The target was the VapC9 PIN-like domain-containing protein from Parvarchaeum.

Target sequence: MNEVVIDTNIMVYCFDNKLDLKVLLDNSLQENFSLVTIKKCMDELIQIKRQDVHKFFLFYGIKIIDFNVYKNTDSSLLEYCKGKKCFLFTEDKDLRNNAIRLGIKTLSLNGRSVKITG

Starting minibinder sequence: NNIEKKIEEAKEKLLKEVKPNITPDDTEKQVDVMASVLTQRVFHKVGVSLDEKKIFKKLKKKIKKRIYELMQ

A model of the two together, with the target as the first chain:
């Protein structure tokens, strides 16, 4: 089963635009998936003072992986996804490029849909 | 009519599932986002197009009211 790994900014975007992340992905992906993020992304929501987004995603029921191998969140996301059957969902261009270079499939927003890159 | 019954059934099932995660200190913005997301989920489950804006607005209002009741 594919994991869809979401970064901090995707959580903020979906909250601010009132989008159902599961529906958005289900409309775009032809296979079963599970939604995950890493604890560092949840911690970043608090650090940027988005406790509202943090609380919402606890309500929403996303799986939070305690994966803490690097100080840098992007590096931890890349290491988590590396060698796994997953998608990294991000709008960060540098993170996406690094993921593609590592053979990690990425997802990006396309209006009310999601497109696969890499 | 059959579609309205399906919407009502999906709504009640979904509200039951999320009830434990609704808290009395949820803000108006939190409730609005919750209602929007849950409406999208109901539409997806039943097969109603998001282009049905009138139905969306009506269902979201109902869901928002139910969330406020559950916060009590």
């Amino acid at each position: 089963m594919n994991e869809v790994v979401i970064d901090t900014n995707i959580m903020v975007y979906c909250f601010d635009n009132k989008l159902d992340l599961k529906v958005l992905l289900d409309n775009s992906l032809q296979e079963n998936f599970s939604l995950v993020t890493i604890k560092k992304c949840m911690d970043e929501l608090i650090q940027i003072k988005r406790q509202d987004v943090h609380k919402f995603f606890l309500f929403y029921g996303i799986k939070i992986i305690d994966f803490n191998v690097y100080k840098n969140t992007d590096s931890s996301l890349l290491e988590y996804c590396k060698g796994k059957k997953c998608f990294l969902f991000t709008e960060d261009k540098d993170l996406r490029n690094n993921a593609i270079r590592l053979g990690i499939k990425t997802l990006s927003l396309n209006g009310r849909s999601v497109k696969i890159t890499g | 009519n059959n579609i309205e019954k399906k919407i009502e059934e999906a709504k009640e099932k979904l509200l039951k599932e999320v009830k434990p995660n609704i808290t009395p200190d949820d803000t108006e913005k939190q409730v609005d986002v919750m209602a929007s997301v849950l409406t999208q989920r109901v539409f997806h489950k039943v097969g109603v197009s998001l282009d049905e804006k009138k139905i969306f607005k009506k269902l979201k209002k109902k869901i928002k009211k139910r969330i406020y009741e559950l916060m009590q």

All structures and binding effects described here came from computation rather than measurement.

## Design 1

The change p.Lys29Tyr/p.Asp32Glu, in the binder's second helix, was expected to hurt binding badly. Lys29 had rested against target Phe15; tyrosine also reached target Lys18 and hydrogen-bonded to the backbone of target Asp16. Glu32 still touched Lys18 but lacked the salt bridge Asp32 had made. These mixed shifts did not explain so large a setback.

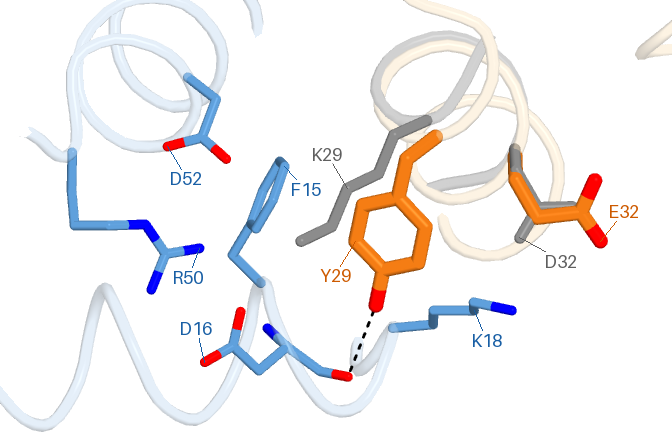
The p.Lys29Tyr/p.Asp32Glu change near target Phe15, Asp16 and Lys18, with old side chains gray, new ones orange and target residues blue. Throughout, dashed lines are the polar contacts of just the one model drawn; the text follows the consensus of the predictions, so the two can differ.

## Design 2

With p.His44Trp, the expected harm was severe. Binder His44, further along the second helix, had packed against target Val23 and Asp26 and hydrogen-bonded to target Asp26 and Asn27. The variant could not be placed reliably on the target. Tryptophan's larger ring system probably could not reproduce that compact polar fit.

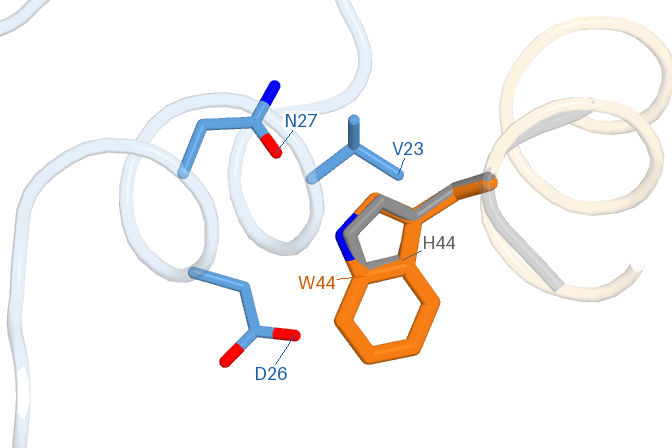
The p.His44Trp variant laid onto the earlier pose, beside target Val23, Asp26 and Asn27.

## Design 3

Next came p.Lys29Arg/p.Gln40Leu, which was expected to hurt greatly. No dependable binding arrangement emerged. Arginine kept the charge of binder Lys29, but leucine could not replace the hydrogen bonds from binder Gln40 to the backbone of target Lys18 and Asp20. That loss was a plausible cause, though neither change was tested alone.

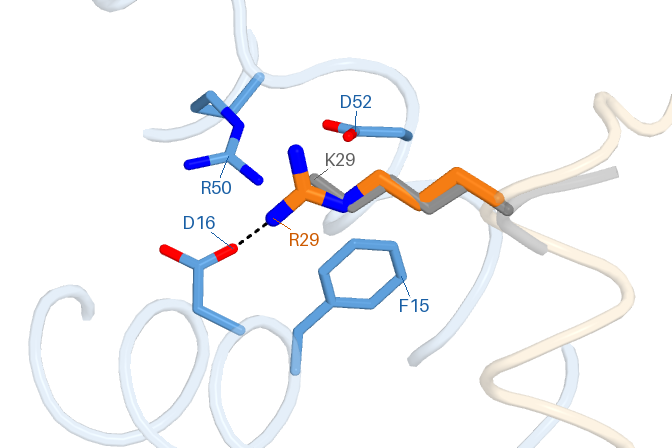
The p.Lys29Arg change near target Phe15, Asp16, Arg50 and Asp52.

## Design 4

The pair p.Asp25Pro/p.Met34Ala was expected to hurt binding considerably. Proline in the binder's loop removed Asp25's salt bridge to target Lys55, and nearby binder Thr23 lost its hydrogen bond to that lysine. In the second helix, Met34 had covered target Phe56 and Phe59, whereas little alanine reached only Phe59. Either loss could have mattered.

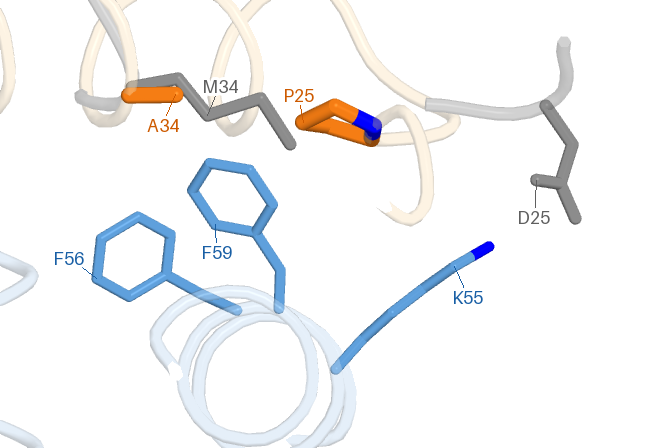
The p.Asp25Pro/p.Met34Ala changes with target Lys55, Phe56 and Phe59.

## Design 5

For p.Lys29Leu/p.Met34Val, the expectation was much weaker binding. Leucine preserved the contact with target Phe15, but valine kept only target Phe56, leaving Phe59. Binder Gln30 also lost its packing against Phe15 and its hydrogen bond to the target's Asp52 backbone. Valine may have been too short to span both rings.

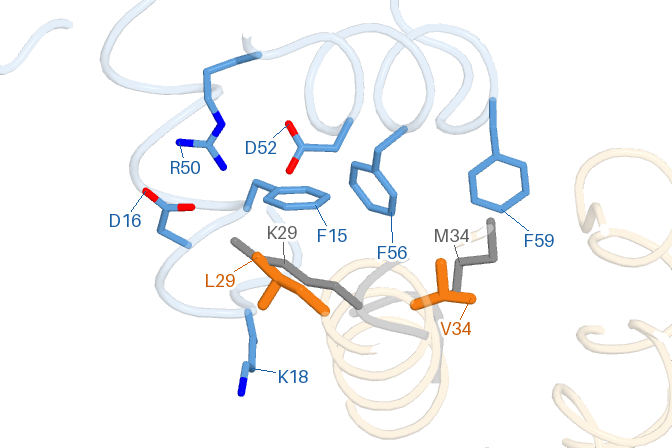
The p.Lys29Leu/p.Met34Val changes with target Phe15, Phe56 and Phe59.

## Design 6

Introducing p.Val33Leu/p.Gln40Met was expected to hurt substantially. The modelled placement became uncertain. Binder Val33 had nestled among target Phe15, Lys18 and Phe56, where leucine might not have fitted. Methionine resembled binder Gln40 in length but lacked the amide that bonded to the target's backbone.

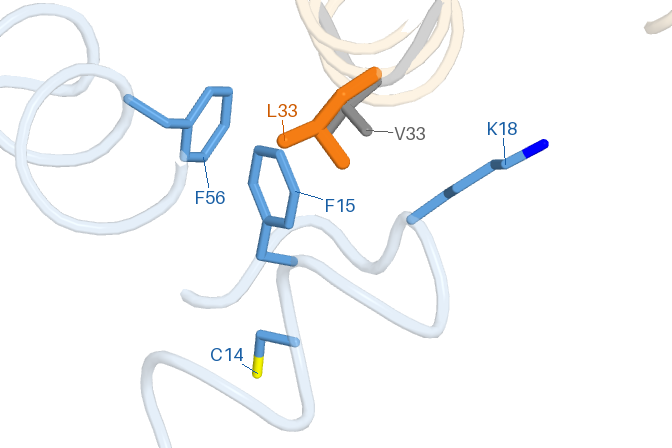
The p.Val33Leu change laid onto the earlier pose, among target Phe15, Lys18 and Phe56.

## Design 7

The combination p.Lys29Asn/p.Asp32Glu was expected to help, and it became the running best. Asn29 only grazed target Phe15 and Lys18, while Glu32 kept the salt bridge to Lys18. Binder Asp25 and Gln30 lost interactions, so the contacts did not explain the gain. Design 1 differed only at position 29, which showed that, alongside Glu32, asparagine was favored over tyrosine despite touching the target less.

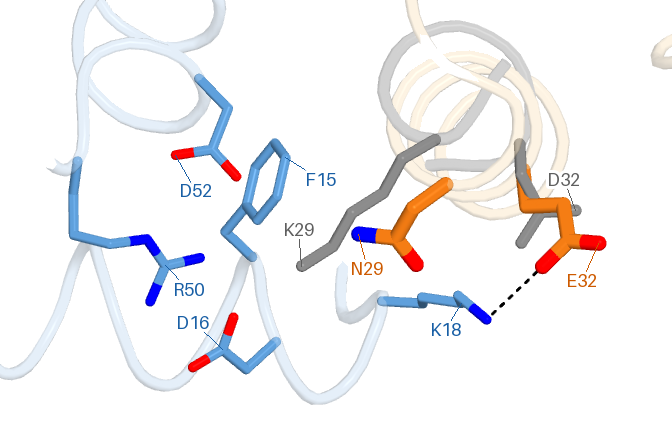
The p.Lys29Asn/p.Asp32Glu changes near target Phe15 and Lys18.

## Design 8

Added to the new running best, p.Val37Tyr/p.His44Arg was expected to hurt sharply. The binder no longer had a convincing position. Its Val37 had sat against target Asp20 and Phe56, and its His44 against target Val23 and Asp26. Arginine could in principle pair with aspartate, but both replacements were larger and may have crowded the interface.

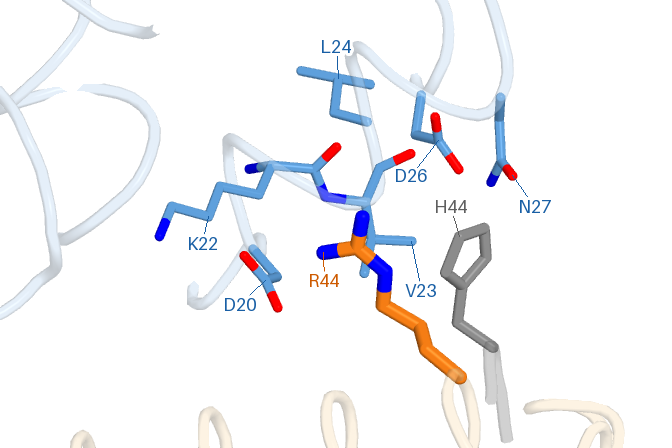
The p.His44Arg change laid onto the earlier pose, near target Val23, Asp26 and Asn27.

## Design 9

The single change p.Asn21Arg, in the binder's first helix, was expected to help binding and was carried forward. In the running best, Asn21 had simply leaned on target Phe59. Arginine kept that contact and hydrogen-bonded to the Phe59 backbone, perhaps aided by its long reach.

Binder Ile22 also met Phe59, binder Asp25 regained its salt bridge to target Lys55, and binder Gln30 traded packing on target Asp52 for a backbone hydrogen bond. Binder Glu32, however, lost its salt bridge.

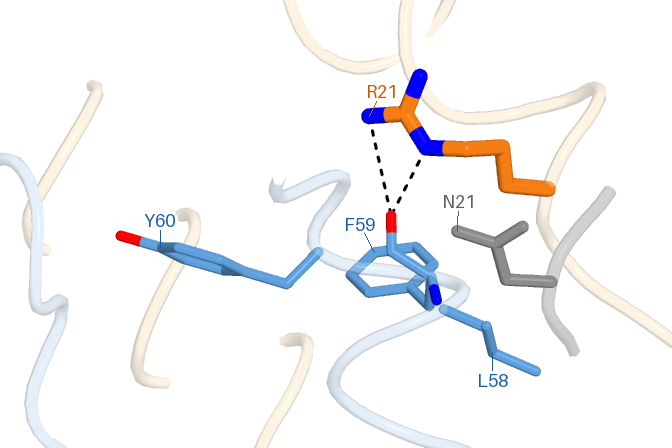
The p.Asn21Arg change beside target Leu58, Phe59 and Tyr60.

## Design 10

With p.Gln30Met, binding was expected to stay about the same, so the running best was retained. Binder Gln30, in the second helix, gave up its hydrogen bond to the target's Asp52 backbone, while methionine lay against target Phe15, Asp52, Lys55 and Phe56. The broader packing apparently offset the missing bond.

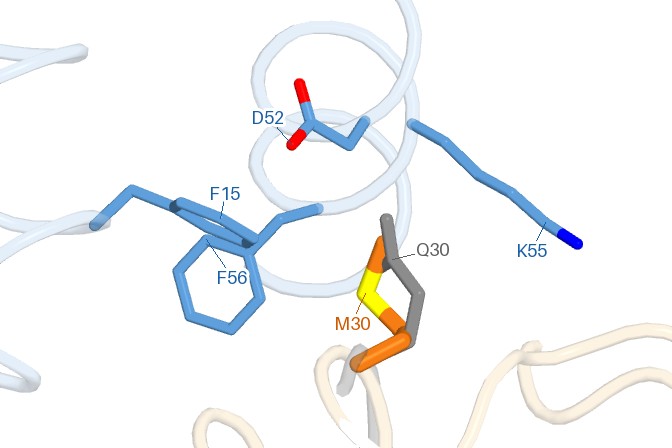
The p.Gln30Met change among target Phe15, Asp52, Lys55 and Phe56.

## Design 11

The changes p.Ile22Thr/p.Gln30Asn were expected to hurt heavily. No trustworthy complex was obtained. Threonine offered less nonpolar surface than binder Ile22, which had touched target Phe59 from the loop. Asparagine may have been too short either to bond to target Asp52 as glutamine had or to pack as methionine had.

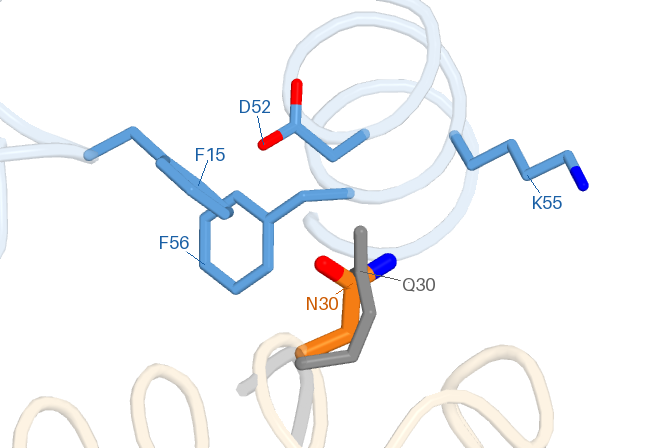
The p.Gln30Asn change near target Phe15, Asp52, Lys55 and Phe56.

## Design 12

For p.Gln30Asp/p.Val33Asn, a large loss of binding was expected. The binder's placement was unresolved. Aspartate replaced a hydrogen-bond donor with a negative charge near target Asp52, and asparagine put a polar group where valine had met target Phe15 and Phe56. Both looked chemically unsuitable, but their effects could not be separated.

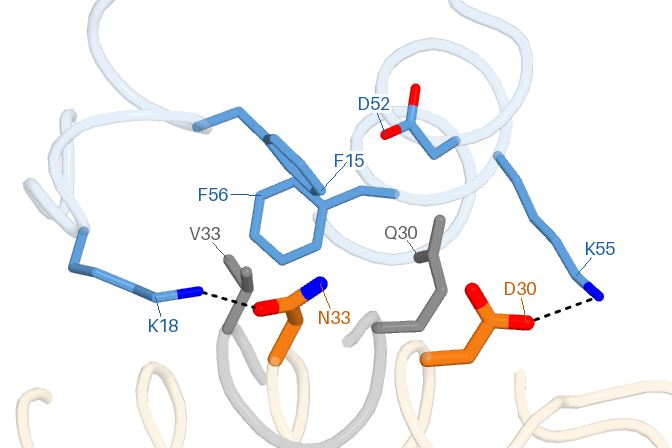
The p.Gln30Asp/p.Val33Asn changes with target Phe15, Lys18, Asp52 and Phe56.

## Design 13

Combining p.Ser36Pro/p.Gln40Leu was expected to hurt a great deal. The model gave no reliable complex. Binder Ser36 and Gln40 had both hydrogen-bonded to the backbone of the target loop spanning Lys18 to Asp20. Neither new side chain could do that, and proline probably also strained the second helix.

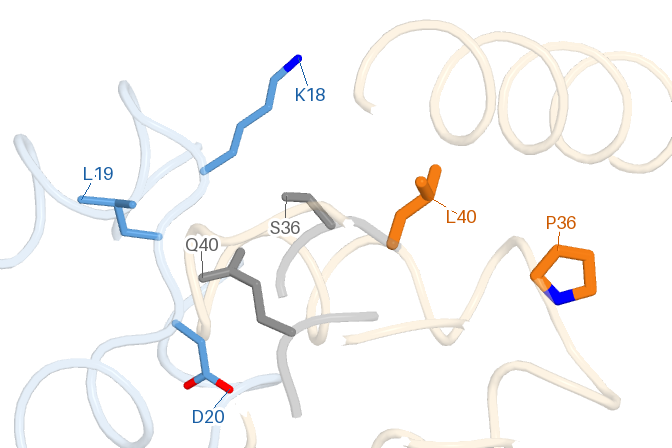
The p.Ser36Pro/p.Gln40Leu variant laid onto the earlier pose, beside target Lys18, Leu19 and Asp20.

## Design 14

On its own, p.Met34Ile was expected to hurt, though less than the earlier designs that altered this position. Isoleucine still touched target Phe56 and Phe59, but binder Ile22 lost contact with Phe59. Methionine's long, flexible chain may have fitted these rings better than a shorter, branched one.

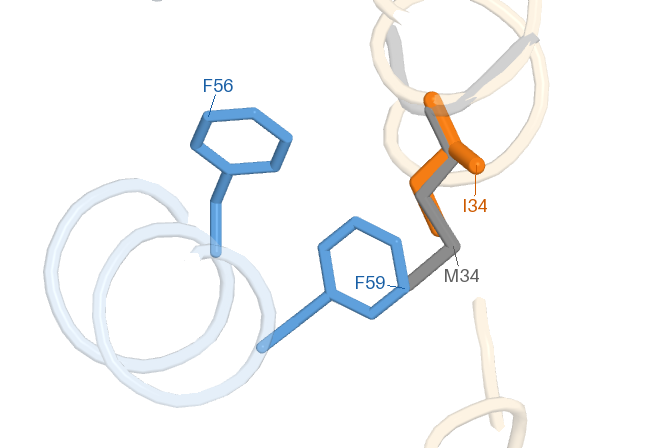
The p.Met34Ile change against target Phe56 and Phe59.

## Design 15

The pairing p.Val37Leu/p.Arg41Thr was expected to hurt severely. The binding geometry became doubtful. Leucine added bulk where binder Val37 had fitted against target Asp20, Phe56 and Tyr60. Threonine removed binder Arg41's salt bridge to Asp20, and any relief from repulsion by target Lys22 evidently did not rescue the pair.

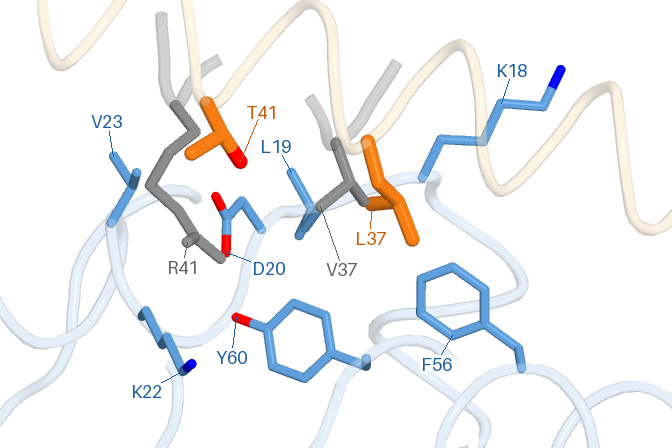
The p.Val37Leu/p.Arg41Thr variant laid onto the earlier pose, near target Asp20, Lys22, Phe56 and Tyr60.

## Design 16

Together, p.Glu32Asp/p.Phe43Met were expected to help, giving a new running best. Binder Glu32 had only brushed target Lys18, whereas the restored aspartate formed a salt bridge. Neither phenylalanine nor methionine at binder position 43 made lasting contact with the target. Binder Leu38 gained contact with target Phe59, while binder Ser36 lost its hydrogen bond. The salt bridge was a plausible contributor, but neither change was isolated.

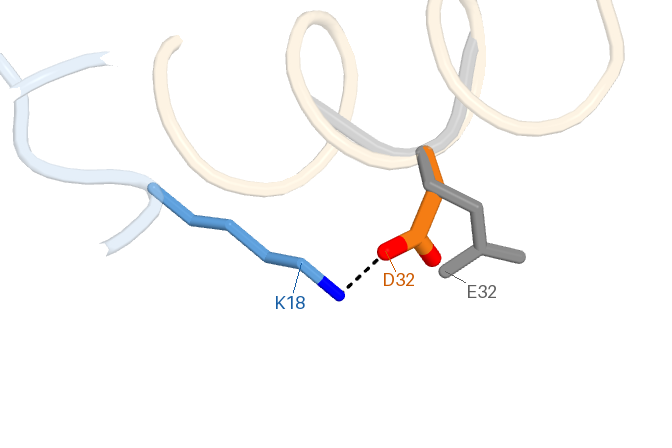
The p.Glu32Asp change beside target Lys18.

## The resulting binder

Design 16 was the best overall. It carried p.Asn21Arg/p.Lys29Asn/p.Phe43Met, with position 32 back at aspartate. Its interface was modelled with confidence, and it was predicted to bind far better than the starting design.

Final sequence: NNIEKKIEEAKEKLLKEVKPRITPDDTENQVDVMASVLTQRVMHKVGVSLDEKKIFKKLKKKIKKRIYELMQ

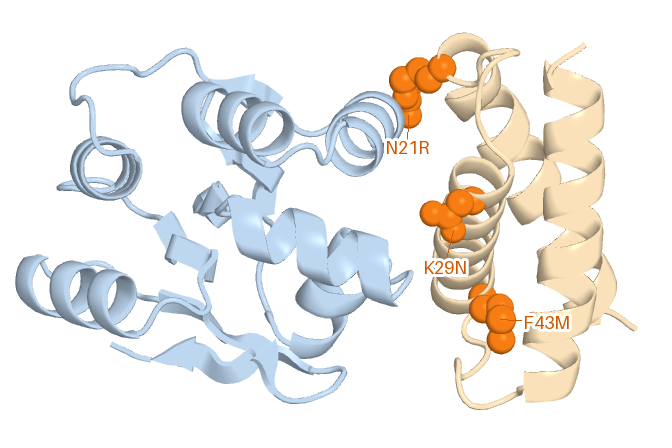
The whole final complex, with the target pale blue, the binder pale orange and the side chains that differ from the start as orange spheres.

## What the predictions favored

The predictions favored a close nonpolar fit against target Phe15, Phe56, Phe59 and Tyr60. The binder's second helix supplied compact valines at 33 and 37 and flexible methionine at 34, while its Val18, Ile22 and Leu38 surrounded Phe59. Binder position 30 accepted a long side chain, either glutamine or methionine.

Around that core, the favored binder groups were polar. Arg21 bonded to the target's Phe59 backbone, Gln40 to its Lys18 and Asp20 backbone, and His44 to its Asp26. Binder Asp25 and Asp26 paired with target Lys55, binder Asp32 with target Lys18, and binder Arg41 with target Asp20. Binder position 29 did well with asparagine and needed little contact.

The clearest things to avoid were tryptophan at binder position 44 and isoleucine at 34. Evidence from paired changes also argued against tyrosine at 29, enlarging either valine, shortening residues 30 or 34, removing the amide at 40 or the charge at 41, and placing proline at 25 or 36.